# Shaping a nanobody against the RelE toxin of Morganella

The starting design is a nanobody (VHH) that lies against a largely helical face of RelE, an addiction module toxin from Morganella. All structures and outcomes described here are computed predictions, not laboratory measurements.

Target sequence: MPVHFSYTETFVISVKDSNVKKLFVAELIDDFEQRLTPYPEVCEVSKMLRSLGVNKYREFLSRNGYRIFYSVLKNSLNGYHVTAHALIHQRQDMQSLLFNRLLEY

Starting nanobody: QVQLQESGGGLVQAGGSLRLSCAVSGSTSNIKFMDWYRQAPGKQRELVASLIGRSLALYADSVKGRFTITRDNAKNTVYLQMNSLKPEDTAVYYCHADQLVNPRLGELEAYWGQGTQVTVSS

Predicted complex (target, then binder):
Amino acid sequence: MPVHFSYTETFVISVKDSNVKKLFVAELIDDFEQRLTPYPEVCEVSKMLRSLGVNKYREFLSRNGYRIFYSVLKNSLNGYHVTAHALIHQRQDMQSLLFNRLLEY
Amino acid sequence: QVQLQESGGGLVQAGGSLRLSCAVSGSTSNIKFMDWYRQAPGKQRELVASLIGRSLALYADSVKGRFTITRDNAKNTVYLQMNSLKPEDTAVYYCHADQLVNPRLGELEAYWGQGTQVTVSS
Repeated sequence: MPVHFSYTETFVISVKDSNVKKLFVAELIDDFEQRLTPYPEVCEVSKMLRSLGVNKYREFLSRNGYRIFYSVLKNSLNGYHVTAHALIHQRQDMQSLLFNRLLEY
Repeated sequence: QVQLQESGGGLVQAGGSLRLSCAVSGSTSNIKFMDWYRQAPGKQRELVASLIGRSLALYADSVKGRFTITRDNAKNTVYLQMNSLKPEDTAVYYCHADQLVNPRLGELEAYWGQGTQVTVSS
């Protein structure tokens, strides 16, 4: 079954904000796509977002401590659509949460 | 070892569209980036769009929302769809690729096409 990958504006912004080398991003994306192609739903649904009532996001964890939040839709005709929504480094999770709460005003 | 051949440039009226193609041939494994650059007369070459890995696309702010980079793996061709063209988009457009040649050291080798002229008249 074919798998189509797409990346949101929020994901693109998170890549730019991370200041990681372009080659590292390419390898991360290759790993993400390779592991999801045979089984797009292989990663667990995000426990954090599920506790907030949102069940559509899954988390892919890379070997280097990066996490991709993604969703999967089945196309009724012929395949899967995988959408990556954010790239977050584990060390940044607490800082990002605190900043988001400060900026809610 | 990697050859890039651009096509699809030409003269177009403002507000029009063009699709550029970059045919990729040779030893194409481990190409990590495919990019479009442009260079207007008297200006430095600038990045327009970057395709990282297979499908992550990044764009310069000046073209975001108007240009779309895509890849057809079966044809080994990268496209730049340019919509809502402006006279400021007039430039020579270059296809560029980076191939990973030493995974242990992270060494990349760069390849450039010859360029294709895009001219947008007012």

Residues are numbered sequentially along each chain, without an antibody numbering scheme. In the binder's CDR1, Phe33 rests against target Lys22, Leu23 and Ala26, while Lys32 and Asp35 form salt bridges with target Asp30 and Lys22. In CDR2, Ile52, Leu56 and Leu58 meet a mostly hydrophobic stretch of the target, and Arg54 and Ser55 engage target Glu33. The binder's framework adds a salt bridge from Lys64 to target Glu9.

## 1. Leu56→Phe and Gly106→Arg

With Leu56→Phe in CDR2 and Gly106→Arg in CDR3, the design ranks better than the start. Leu56 touches target Tyr7, Phe11 and Ile29; the larger phenyl ring keeps these neighbours and also reaches Val12, Val15 and Val25. Where glycine only grazes target Leu23, Arg106 lies against it and forms a salt bridge with target Glu27. Either edit could explain the gain, and both are carried forward.

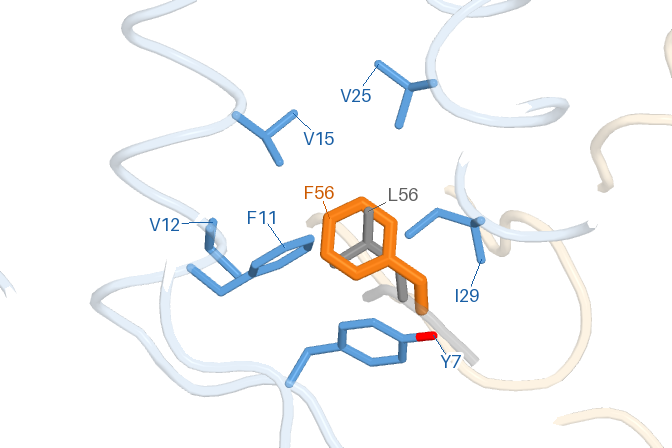
Leu56→Phe among target Tyr7, Phe11, Val12, Val15, Val25 and Ile29, with the old side chain gray, the new one orange and target residues blue. These views use one predicted model apiece and draw its polar contacts as dashes; some don't hold up in repeat predictions, and the text doesn't count them.

## 2. Ser29→Phe and Phe56→Leu

Combining Ser29→Phe in CDR1 with Phe56→Leu leaves predicted affinity about the same. Neither residue at binder position 29 makes lasting contact with the target. Leu56 gives up the target valines, while binder Tyr59 gains a backbone hydrogen bond to target Lys16. Leucine thus seems tolerable here, although a loss could be masked by the other changes. Neither edit is kept.

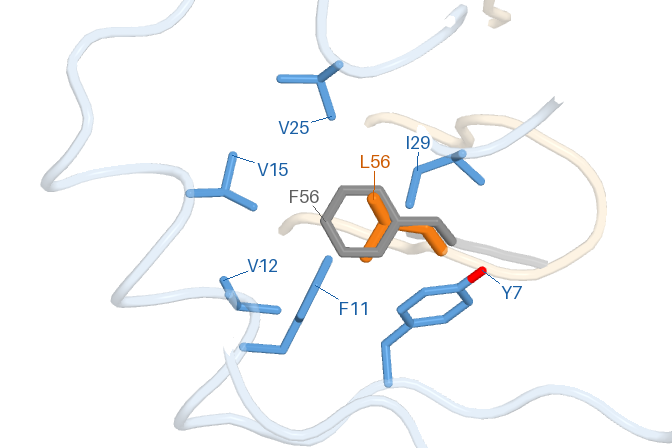
Phe56→Leu beside target Tyr7, Phe11, Val12, Val15, Val25 and Ile29.

## 3. Phe33→Trp, Gly53→Thr and Leu58→Ile

The modelled interface improves with Phe33→Trp in CDR1 and Gly53→Thr and Leu58→Ile in CDR2. Trp33 presents a broader ring to the same target residues, Lys22, Leu23 and Ala26. Thr53 settles against target Ala26, where glycine only skims the helix nearby, and Ile58 retains the contact with target Val12. Added buried surface may outweigh the contacts lost by binder Ile52 and Arg54, but the credit cannot be divided. All three edits are carried forward.

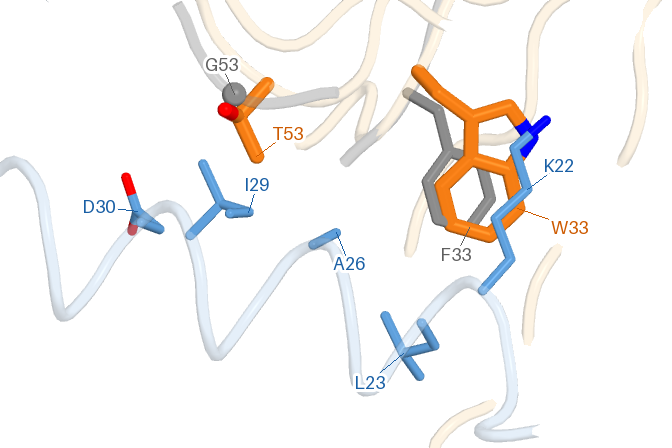
Phe33→Trp and Gly53→Thr with target Lys22, Leu23, Ala26, Ile29 and Asp30.

## 4. Trp33→Thr and Asp35→Ser

Two CDR1 edits, Trp33→Thr and Asp35→Ser, make the modelled interaction much weaker. Threonine hardly reaches target Lys22 and leaves Leu23 and Ala26 altogether. Ser35 replaces the salt bridge to that lysine with a hydrogen bond, and binder Asp98 takes up the charge pairing. Removing the large ring is a plausible cause, though this pair alone cannot establish it. Both edits are dropped.

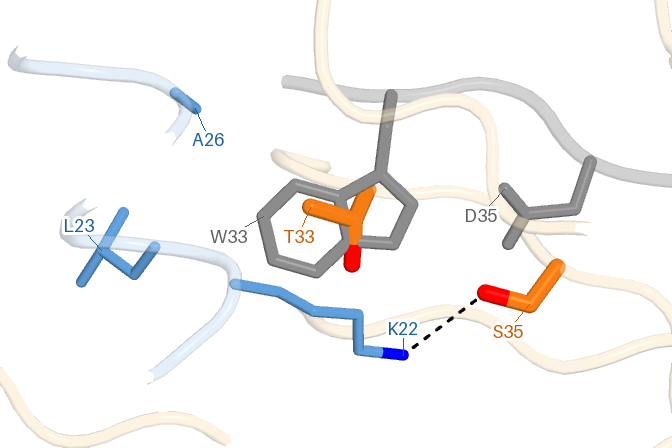
Trp33→Thr and Asp35→Ser near target Lys22, Leu23 and Ala26.

## 5. Trp33→Asp and Arg106→Tyr

The design carrying Trp33→Asp and Arg106→Tyr ranks far worse than the best design so far. It cannot be placed reliably on the target, so its contacts are unknown. Chemically, aspartate is a poor substitute for a ring covering target Leu23 and Ala26, and tyrosine cannot form arginine's salt bridge with target Glu27. The edits are discarded.

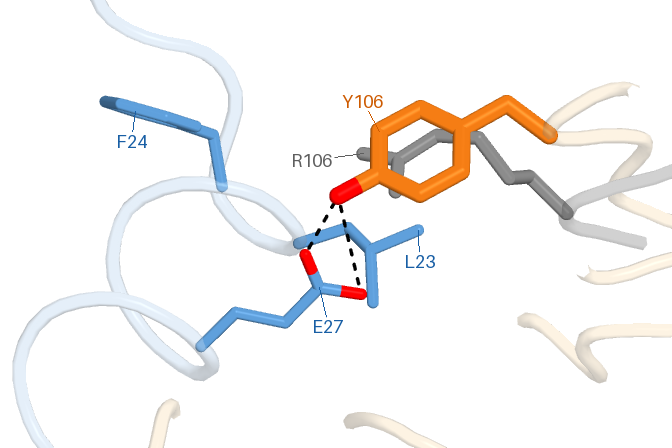
Arg106→Tyr with target Leu23, Phe24 and Glu27.

## 6. Phe56→Tyr and Ala57→Ile

Predicted affinity is higher after Phe56→Tyr and Ala57→Ile, neighbours in CDR2. Tyr56 stays among target Tyr7, Phe11, Val12, Val25 and Ile29, losing Val15. Ile57, like alanine, only brushes target Val12, while binder Leu108 gains contact with target Leu23. The contacts at the edited positions do not explain the improvement. Both edits join the best design so far.

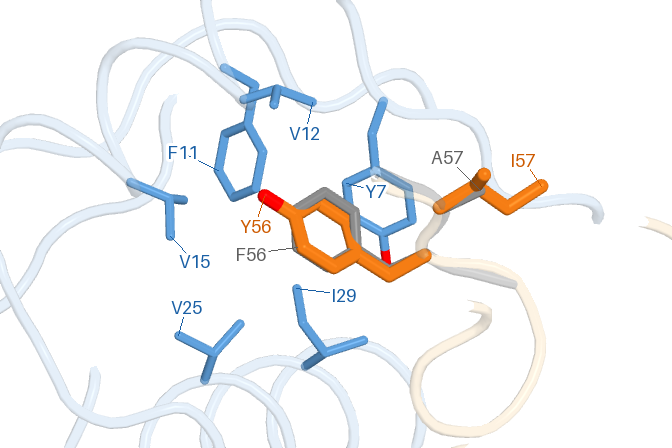
Phe56→Tyr and Ala57→Ile with target Tyr7, Phe11, Val12, Val15, Val25 and Ile29.

## 7. Ser55→Ile

On its own, Ser55→Ile in CDR2 is expected to hurt binding greatly. Serine donates a hydrogen bond to target Glu33; isoleucine cannot, and instead leans on target Phe5 and Tyr7. The new hydrophobic contacts apparently fail to repay the lost bond, or the branched side chain may strain the loop. Serine stays.

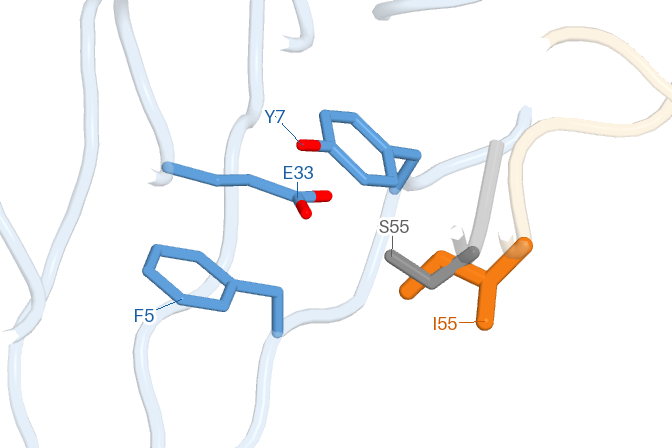
Ser55→Ile beside target Phe5, Tyr7 and Glu33.

## 8. Ile52→Tyr, Ser55→Leu and Tyr56→Arg

The modelled interface deteriorates severely with Ile52→Tyr, Ser55→Leu and Tyr56→Arg, all in CDR2. No dependable binding arrangement emerges. The edits add bulk beside target Lys22 and Ala26, remove the hydroxyl that bonds to target Glu33, and put a charge into the hydrophobic patch around target Phe11. Any of these could contribute, and none is kept.

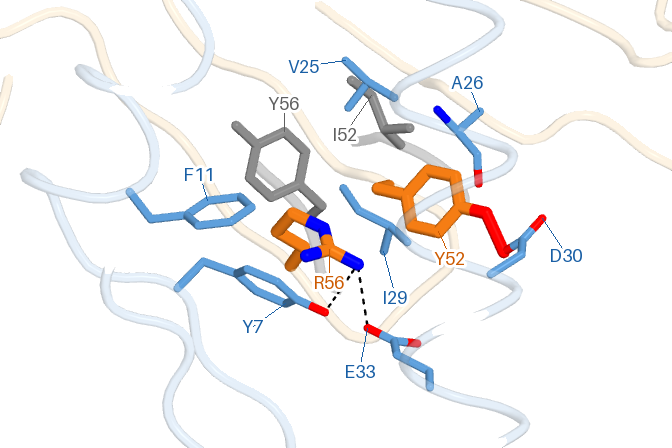
Tyr56→Arg and Ile52→Tyr with target Tyr7, Phe11, Val25, Ala26, Ile29, Asp30 and Glu33.

## 9. Tyr56→Val

The single edit Tyr56→Val gives a much lower predicted affinity. Valine still touches target Tyr7 and Ile29 but loses Phe11, Val12 and Val25. Since the longer leucine reaches Phe11 and seems tolerated in design 2, valine is probably too short to fill this patch. Tyrosine is retained.

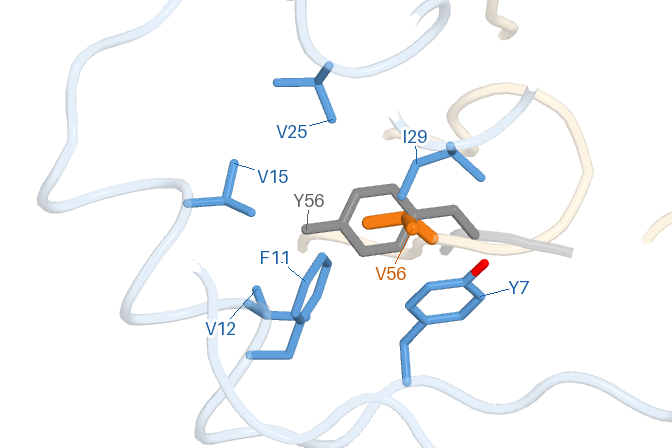
Tyr56→Val among target Tyr7, Phe11, Val12, Val15, Val25 and Ile29.

## 10. Asp35→Ser

With Asp35→Ser alone, the modelled interaction gets stronger. The salt bridge from position 35 to target Lys22 disappears, serine makes no persistent target contact, and the binder shifts its position. Binder Trp33 leaves target Leu23 and Ala26, meets Val25 and hydrogen-bonds to the backbone of Lys22. Binder Lys32 trades its salt bridge with target Asp30 for contact with Ala26.

The gain seems to come from this reseating, in which target Lys22 has binder Asp98 as a charge partner. The result also points to Trp33→Thr as the likely problem in design 4. Ser35 is carried forward.

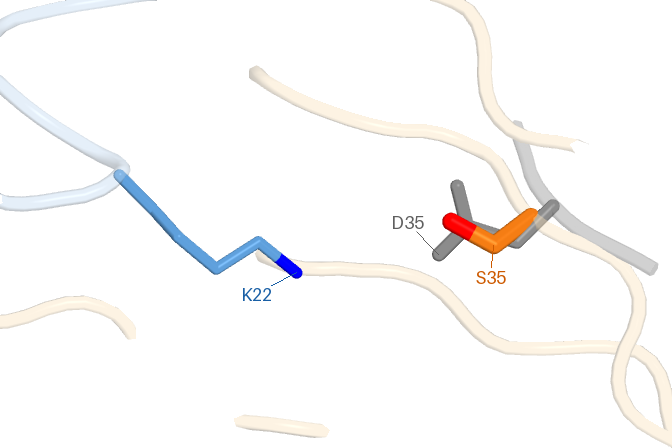
Asp35→Ser near target Lys22.

## 11. Lys32→Met and Ile52→Tyr

Pairing Lys32→Met in CDR1 with Ile52→Tyr yields a design that ranks far worse. Met32 touches target Leu23 instead of Ala26. Tyr52 loses target Val25 but hydrogen-bonds to Asp30 and the backbone of Ala26, while binder Thr53 loses its hold on target Glu33. The larger ring may displace its neighbour, although the methionine could also be responsible. Neither edit is retained.

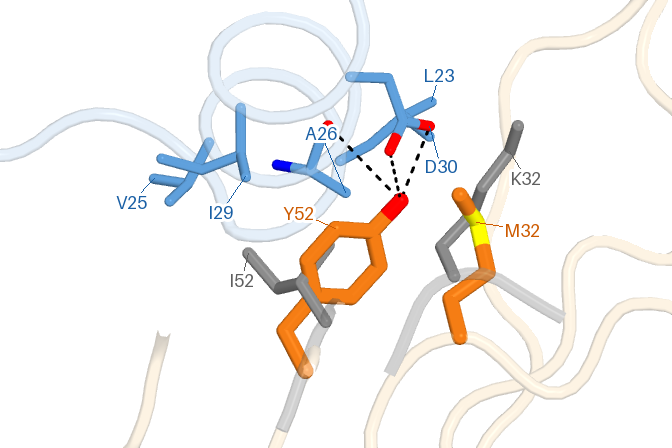
Ile52→Tyr and Lys32→Met with target Leu23, Val25, Ala26, Ile29 and Asp30.

## 12. Arg106→Tyr

Predicted affinity falls sharply with Arg106→Tyr as the only edit. Tyrosine keeps target Leu23 and adds Phe24, but the salt bridge to Glu27 is gone. Even the return of the bridge between binder Lys32 and target Asp30 does not compensate. This suggests that the positive charge at position 106 matters more than extra aromatic contact, and arginine stays.

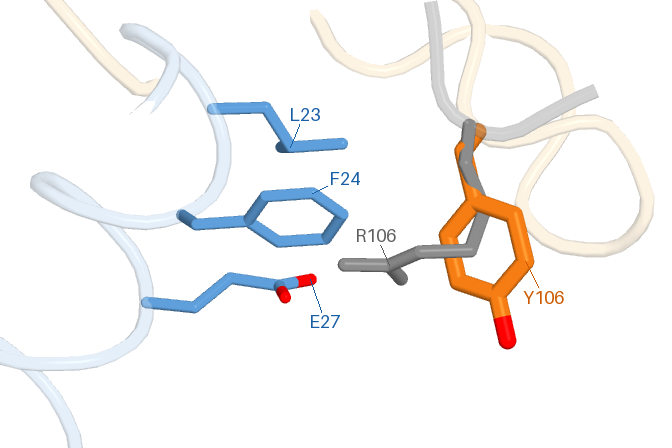
Arg106→Tyr beside target Leu23, Phe24 and Glu27.

## 13. Trp33→Phe, Tyr56→Leu and Arg106→Gly

Restoring three starting residues, through Trp33→Phe, Tyr56→Leu and Arg106→Gly, makes the modelled interaction far weaker. Phe33 lacks the ring NH that bonds to the backbone of target Lys22. Leu56 loses target Val25 and Ile29, and Gly106 gives up the salt bridge to target Glu27. These losses span all three CDRs and cannot be weighed separately. The reversions are discarded.

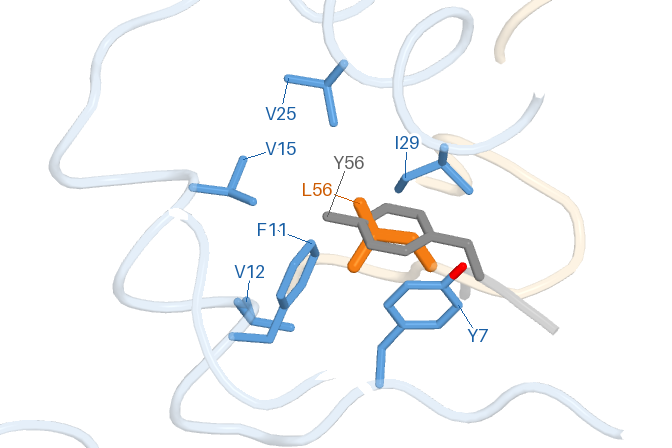
Tyr56→Leu with target Tyr7, Phe11, Val12, Val15, Val25 and Ile29.

## 14. Tyr56→Phe

The design with Tyr56→Phe ranks worse than the best design so far. Both rings touch target Tyr7, Phe11, Val25 and Ile29, and the tyrosine hydroxyl has no identified bonding partner, so the contacts leave the difference unexplained. The comparison does suggest that tyrosine contributes to the gain in design 6. It stays in place.

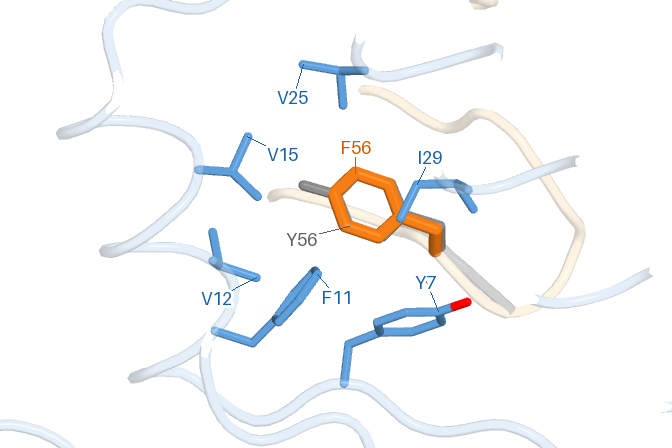
Tyr56→Phe among target Tyr7, Phe11, Val12, Val15, Val25 and Ile29.

## 15. Trp33→Ile and Tyr56→Phe

Together, Trp33→Ile and Tyr56→Phe cause the modelled interface to deteriorate greatly. Ile33 keeps contact with target Lys22 but loses both the backbone hydrogen bond and Val25. Phe56 additionally reaches target Val12 and Val15, while binder Ser55 replaces Thr53 in bonding to target Glu33. Because Tyr56→Phe alone costs less, removing the tryptophan probably accounts for the further drop. Both edits are dropped.

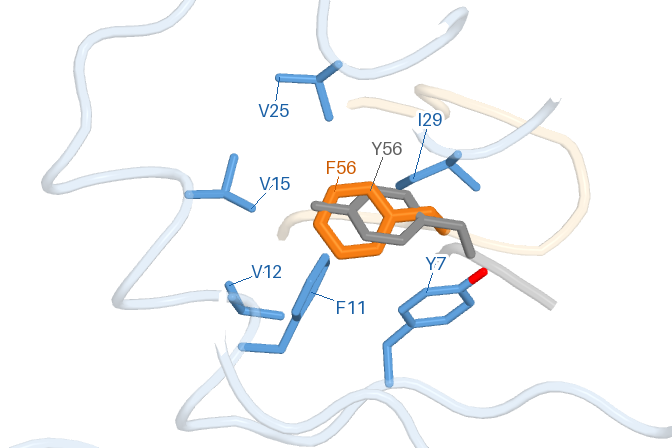
Tyr56→Phe beside target Tyr7, Phe11, Val12, Val15, Val25 and Ile29.

## 16. Thr53→Asn and Leu108→Phe

Thr53→Asn in CDR2 and Leu108→Phe in CDR3 give a far lower predicted affinity. The complex is too uncertain to read new contacts from. Before the edits, Thr53 hydrogen-bonds to target Glu33 and Leu108 nestles against target Lys22 and Leu23. Asparagine might misplace the bond, or phenylalanine might crowd the helix. Neither is kept.

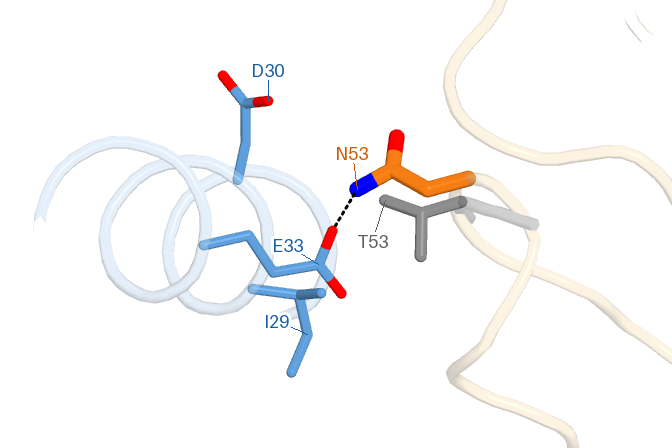
Thr53→Asn near target Ile29, Asp30 and Glu33.

## The resulting nanobody

Design 10 is the best overall. It ranks far better than the start, and its interface is predicted with confidence. It carries Phe33→Trp, Asp35→Ser, Gly53→Thr, Leu56→Tyr, Ala57→Ile, Leu58→Ile and Gly106→Arg.

Final sequence: QVQLQESGGGLVQAGGSLRLSCAVSGSTSNIKWMSWYRQAPGKQRELVASLITRSYIIYADSVKGRFTITRDNAKNTVYLQMNSLKPEDTAVYYCHADQLVNPRLRELEAYWGQGTQVTVSS

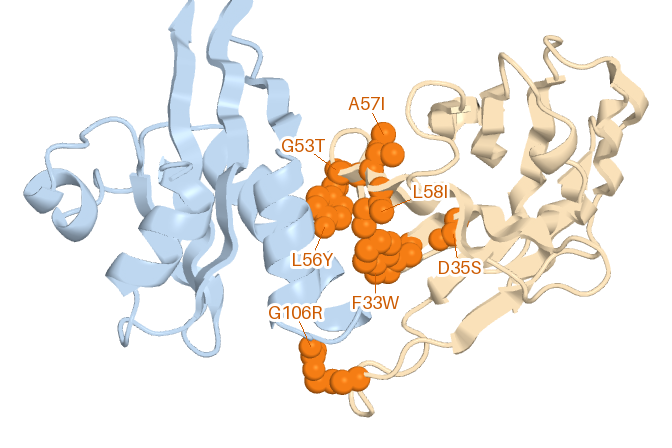
The whole final complex, with the target pale blue, the binder pale orange and side chains that differ from the start as orange spheres.

## What this target wants from a binder

The predictions favor a large side chain at binder position 56, preferably tyrosine, against target Tyr7, Phe11, Val25 and Ile29. They favor tryptophan at 33, covering target Lys22 and Val25 and bonding to the lysine's backbone, with serine rather than aspartate at 35. At 106 they favor arginine, which lies along target Leu23 and pairs with Glu27.

Small hydroxyl side chains suit the edge of the site in the final model, where binder Thr53 bonds to target Glu33 and Ser55 to the backbone of target Phe5. Binder Ile52, Ile58, Leu100 and Leu108 supply supporting hydrophobic contacts, and Lys64 and Asp98 pair with target Glu9 and Lys22.

The clearest things to avoid, according to the predictions, are a short side chain such as valine at 56, a hydrophobic one such as isoleucine at 55, and loss of the positive charge at 106. Smaller residues at 33 and tyrosine at 52 also look unfavorable, though they are only tested alongside other edits.